The target was a TrmB family transcriptional regulator from Enterobacterales, with this sequence: MLNQNDMTKDASVVLACLTRLNWWSAGHLAELISMSEARCQFILTQLAMAGLVEEDREVNKFRRC

The starting binder was a nanobody, numbered here straight along the chain: QLQLVESGGGLVQAGGSMRLSCAASGSVSNYFMGWHRQAPGKQRELVAAIVSGEIKYDDSVKGRFTISRDNTKNTVYLQMNSLKVEDTAVYYCARIDISEPDERYWGQGTQVTVSS

This is the structural model for those sequences.
């Protein structure tokens, strides 16, 4: 059973892999850190809702705010 | 032209331990530093990574492997404990600049063979 600390750590890792200088797709980032694309997409969406990540919906990519 | 040189691989019995080293010709701080492995017939997969103070492990190695970094020696380590036959693979060190993600540097790889 996954606990909430695992989810928090995964979000921290995702955020650590983003900069303001370049855009990542959920698939490419998931491949980089060995995470399922679905989980990575969910985390990126949560970070975007929190204002920490910017989404470009036209190309489905993300960067750090 | 960054160079990454892995060492420490070899043959070990299941249950044993082994420490891999990745010596870089340049800085390892402030980069995504990863250990990847490729078993026969499989795609290369991330085993462990360290980026900006965060560490990520593949689920299959959690609790058994530890990645660490010595910035003064430009070296990254992978301590592997409780080794299993399925850990048999060529292990590669990688450095990735998150700001330039197409720039990925790989070492030559070091073979780890775990016998039962």
């Amino acid at each position: 059973m996954l606990n909430q600390n695992d989810m928090t750590k995964d979000a921290s890792v995702v955020l650590a892999c983003l900069t303001r200088l370049n855009w990542w797709s959920a698939g490419h980032l998931a491949e980089l850190i060995s995470m399922s694309e679905a989980r990575c997409q969910f985390i990126l969406t949560q970070l975007a809702m929190a204002g920490l990540v910017e989404e470009d919906r036209e190309v489905n990519k993300f960067r750090r705010c | 032209q960054l160079q990454l040189v892995e060492s420490g691989g070899g043959l070990v019995q299941a249950g044993g331990s082994m420490r891999l080293s990745c010596a870089a010709s340049g800085s390892v701080s402030n980069y995504f530093m990863g250990w990847h492995r490729q078993a026969p017939g499989k795609q290369r997969e991330l085993v462990a990574a360290i980026v900006s103070g965060e560490i990520k492990y593949d689920d299959s190695v959690k609790g058994r492997f530890t990645i660490s970094r010595d910035n003064t020696k430009n070296t990254v380590y992978l301590q592997m404990n409780s080794l299993k036959v399925e850990d048999t693979a060529v292990y590669y060190c990688a450095r990735i600049d998150i700001s330039e993600p197409d720039e990925r540097y790989w070492g030559q790889g070091t073979q780890v063979t775990v016998s039962s």

Effects on binding were inferred from how the interfaces of predicted complexes scored, so neither structures nor outcomes were measured.

The first trial, V51I in CDR2, was predicted to weaken binding. Valine had rested against the target's helical A16, whereas the isoleucine variant could not be placed with confidence. Perhaps there was no room for even one more carbon.

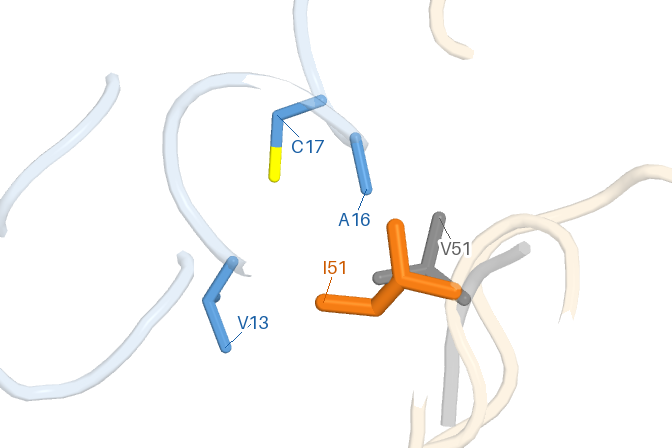
V51I, with the old side chain in gray, the new one in orange, and target residues V13, A16 and C17 in blue. Dashes in these pictures mark polar contacts in a single prediction; some don't hold up in repeat predictions, and the text doesn't count them.

With K56W, also in CDR2, computed binding went down. Lysine had lain against the target's V13, and tryptophan left the binding mode uncertain. A rigid ring system may have fitted poorly where a flexible chain had been.

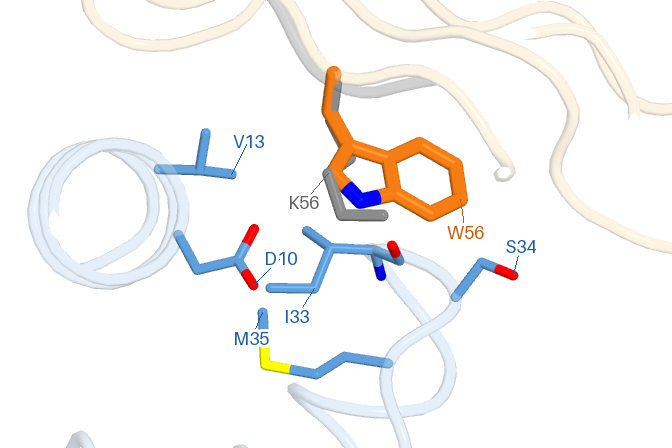
K56W laid onto the earlier design's pose, with target residues D10, V13 and I33.

In CDR3, I98W scored below the incumbent, still the starting design. Isoleucine had touched the target's C17 and T19 and made a backbone hydrogen bond to its N22. Tryptophan yielded no reliable arrangement, possibly because of its bulk.

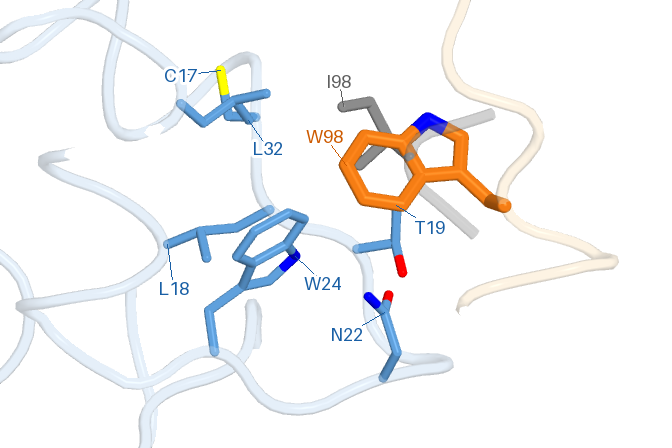
I98W superimposed on the earlier pose, with target residues C17, T19, N22 and W24.

Back in CDR2, E54Y was predicted to destabilize the complex. Glutamate had stretched along the target's helix, across S12, V13 and A16. The tyrosine model was too uncertain to show whether lost charge or added size mattered.

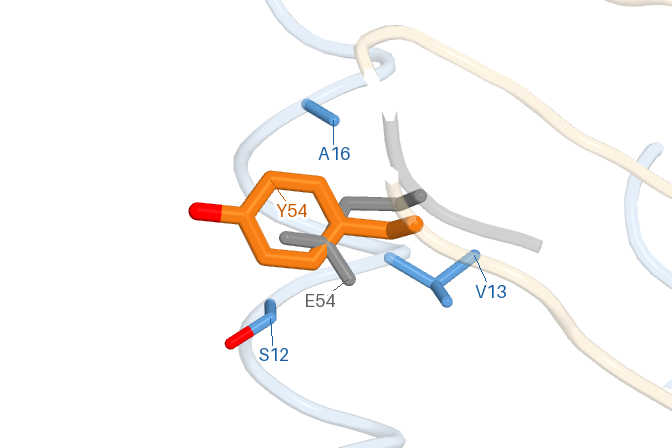
E54Y beside target residues S12, V13 and A16.

Trial five made the CDR3 edit I98L, and computed binding went up. Leucine kept the contact with the target's C17 and the backbone hydrogen bond to N22, but exchanged T19 for W24. It is the same size as isoleucine and branches farther from the backbone, which probably helped it reach that aromatic ring. This variant became the incumbent.

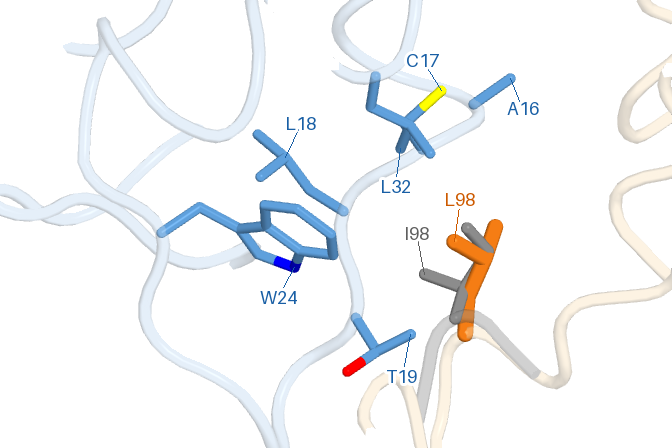
I98L among target residues C17, T19 and W24.

On that background, K56M in CDR2 scored far below the incumbent. Lysine's contact with the target's V13 gave way to a complex with no dependable orientation. Methionine is similarly long and flexible, so the charged tip may have been what was missing.

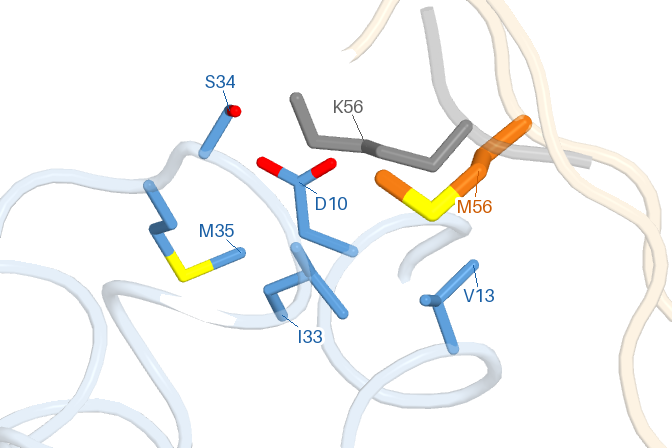
K56M near target residues D10, V13 and I33.

Next, R104W in CDR3 was predicted to weaken binding. Arginine had formed a salt bridge with the target's E31, while tryptophan leaned on the neighbouring L32. The nonpolar contact apparently did not repay the loss of the charge pair.

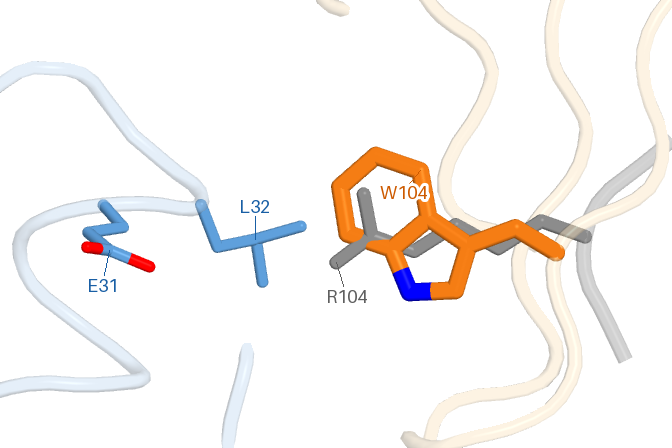
R104W with target residues E31 and L32.

The CDR2 edit K56D sent computed binding down sharply. Lysine had met the target's V13, but with aspartate no binding mode could be trusted. Aromatic, nonpolar and acidic replacements had now all lost, suggesting a need for both reach and a positive, hydrogen-bonding tip.

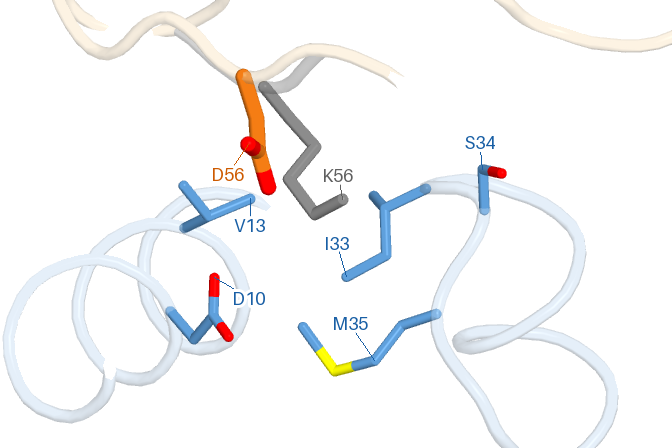
K56D laid onto the earlier pose, with target residues D10, V13 and I33.

In trial nine, S99N in CDR3 was predicted to strengthen binding. Serine had offered a backbone hydrogen bond to the target's N22. Asparagine instead hydrogen-bonded to the target's T19 and nestled against T19 and L21. That fuller engagement of the loop seemed to outweigh a contact lost between the binder's V51 and the target's C17. The incumbent now carried I98L and S99N.

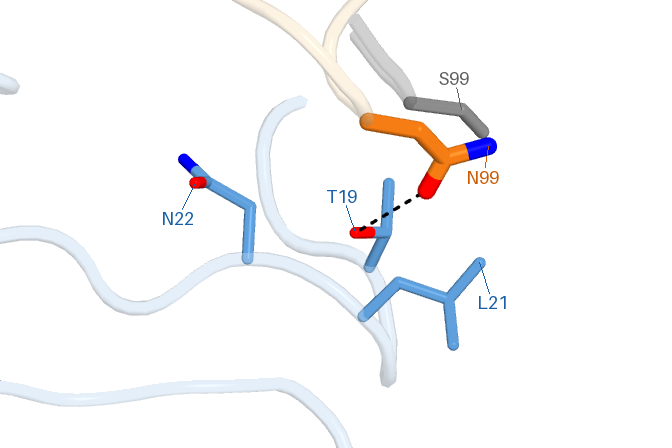
S99N beside target residues T19, L21 and N22.

D58F, in CDR2, was predicted to destabilize the complex severely. Aspartate had only grazed the target's S34, and phenylalanine found no consistent partner. These contacts did not explain so large a loss.

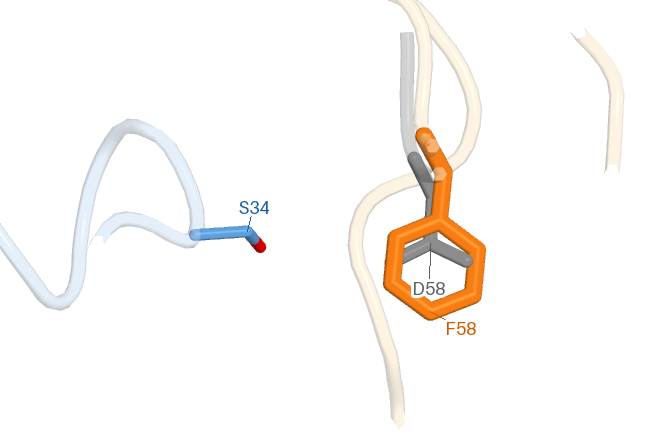
D58F with target residue S34.

Returning to CDR3, N99F scored far below the incumbent. Phenylalanine still lay against the target's T19 and L21, but the hydrogen bond to T19 was gone. A large nonpolar surface appeared to be a poor substitute for that polar link.

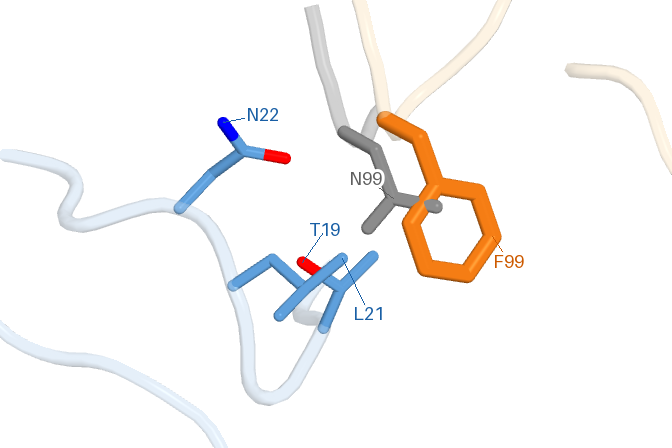
N99F near target residues T19, L21 and N22.

At the same position, N99D left computed binding essentially unchanged. Aspartate, nearly identical in shape to asparagine, preserved both the hydrogen bond to the target's T19 and the packing on T19 and L21. Shape and hydrogen bonding therefore seemed to count for more than charge. The incumbent kept N99.

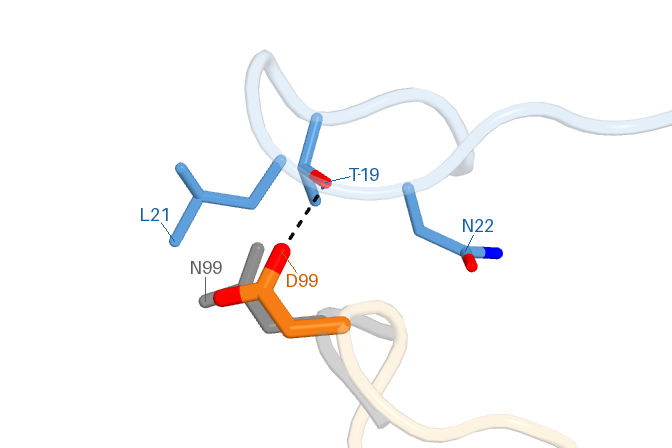
N99D alongside target residues T19, L21 and N22.

With I55P in CDR2, computed binding went down steeply. Isoleucine had merely brushed the target's V13, yet the proline variant had no well-defined placement. Proline restricts the backbone and removes its amide hydrogen, so the damage may have been to the local shape of CDR2.

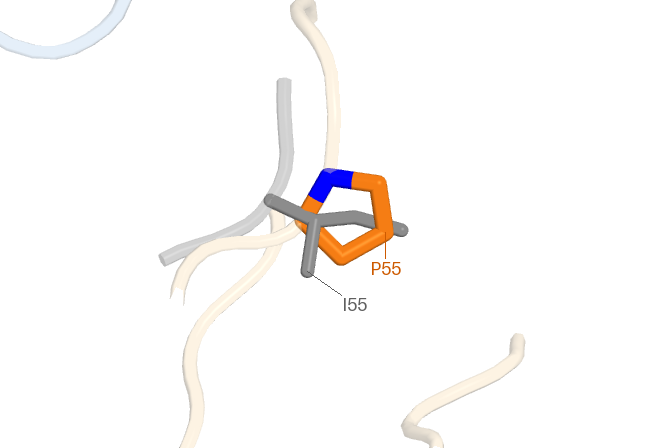
I55P superimposed on the earlier pose, with no target residue close enough to draw.

Trial fourteen, L98D in CDR3, was predicted to weaken binding greatly. In the incumbent, leucine sat against the target's C17, while aspartate left the docking unresolved. Pressing a charge onto a largely nonpolar patch was the likely cost.

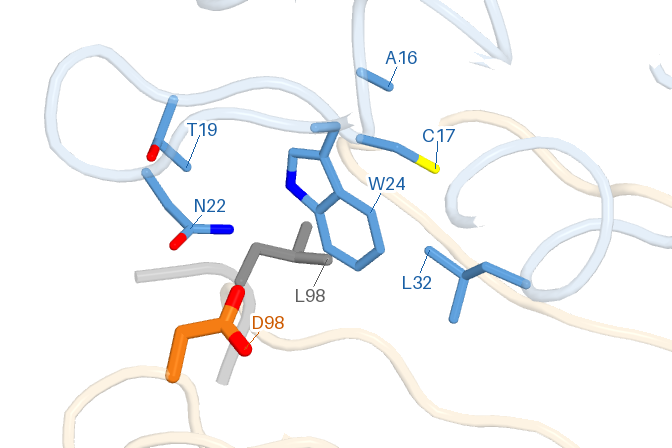
L98D laid onto the earlier pose, with target residues C17, W24 and L32.

Another CDR3 edit, R104Y, scored below the incumbent. The salt bridge to the target's E31 disappeared, and tyrosine scarcely reached L32, although the binder's D58 gained a hydrogen bond to the target's S34. As with tryptophan here, the missing charge pair was the simplest explanation.

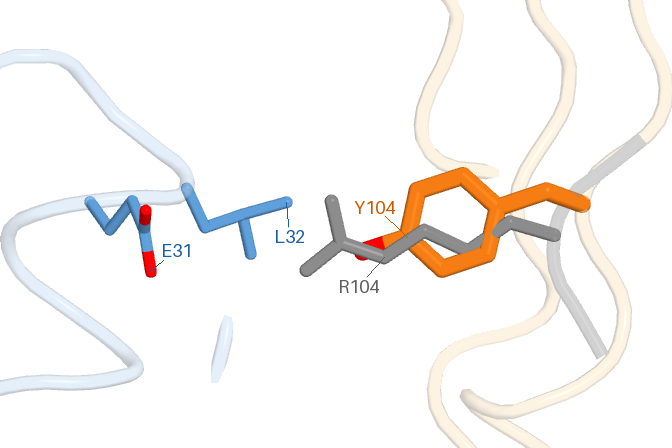
R104Y beside target residues E31 and L32.

In CDR1, F32M was predicted to destabilize the complex. Phenylalanine had spanned the target's C17 and L32, whereas methionine held only L32. The broad ring was probably better at covering both helical residues at once.

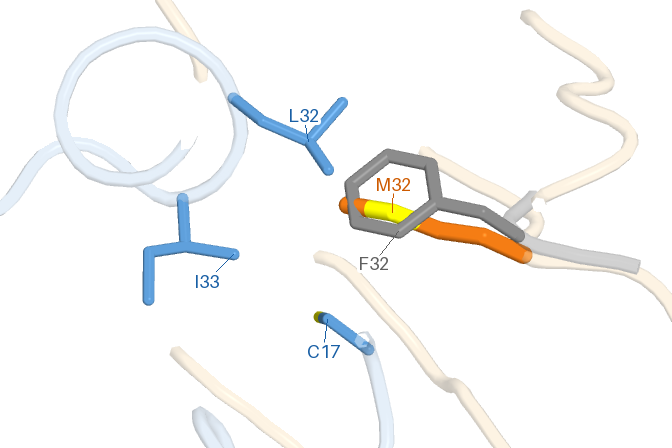
F32M among target residues C17, L32 and I33.

N99M, in CDR3, brought computed binding down. Methionine kept the packing against the target's T19 and L21 and made a backbone hydrogen bond to N22. However, the hydrogen bond to T19 vanished, as did a contact between the binder's P101 and the target's N22. Taken with serine, phenylalanine and aspartate, this pointed to the T19 bond as the useful feature.

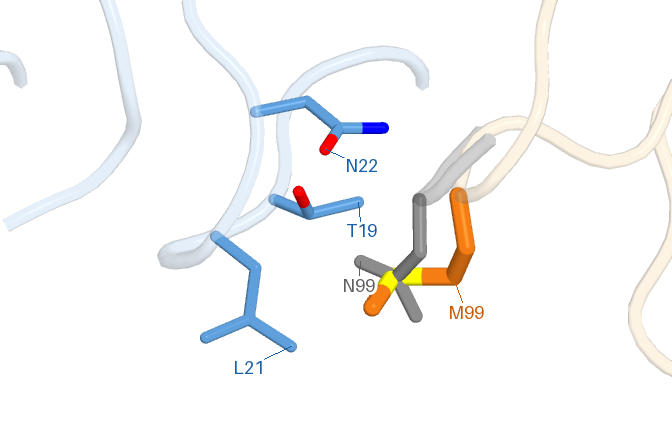
N99M with target residues T19, L21 and N22.

Trial eighteen, I96T in CDR3, was predicted to stabilize the complex. Isoleucine had made only glancing contact with the target's L32, and threonine settled against it. Meanwhile the binder's K56 gained packing on the target's I33 and a hydrogen bond to its backbone. The smaller side chain may have let the two surfaces seat more closely, and the edit was kept.

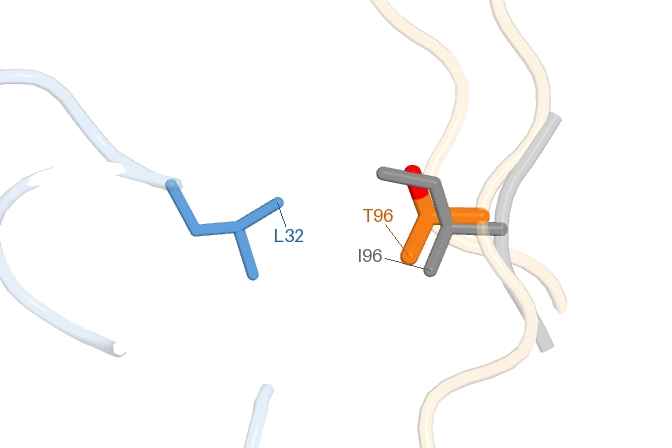
I96T next to target residue L32.

The best design overall thus combined I96T, I98L and S99N. It scored far above the start, with a confidently predicted interface, and had this sequence: QLQLVESGGGLVQAGGSMRLSCAASGSVSNYFMGWHRQAPGKQRELVAAIVSGEIKYDDSVKGRFTISRDNTKNTVYLQMNSLKVEDTAVYYCARTDLNEPDERYWGQGTQVTVSS

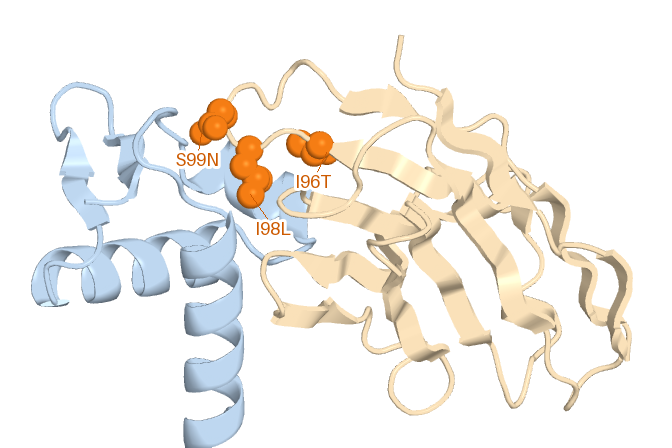
The whole final complex, with the target in pale blue, the binder in pale orange, and the side chains changed by I96T, I98L and S99N as orange spheres.

What, then, did this target want from a binder? The predictions favored closely fitted cover for its C17, W24, L32 and I33, supplied by the binder's aromatic F32, medium-sized aliphatic L98 and small T96. At binder position 99 they favored asparagine or aspartate, compact side chains able to hydrogen-bond to the target's T19. They also favored two long, positive binder residues: R104, paired with the target's E31, and K56, lying across the target's V13 and I33.

Around these, the binder's V51 and E54 followed the target's helix from S12 to A16, and its I55 made a backbone hydrogen bond to the target's K9. The binder's framework L46 met the target's I33 and S34, and its P101 met the target's N22, W24 and H28, though neither binder position was varied.

The predictions went against extra bulk at binder positions 51, 54, 58 and 98, a negative charge at 98, proline at 55, methionine at 32 and nonpolar side chains at 99, as well as every replacement tried for K56 or R104. Each newly introduced aromatic ring lowered computed binding, while the gains came from modest changes of shape and polarity within CDR3.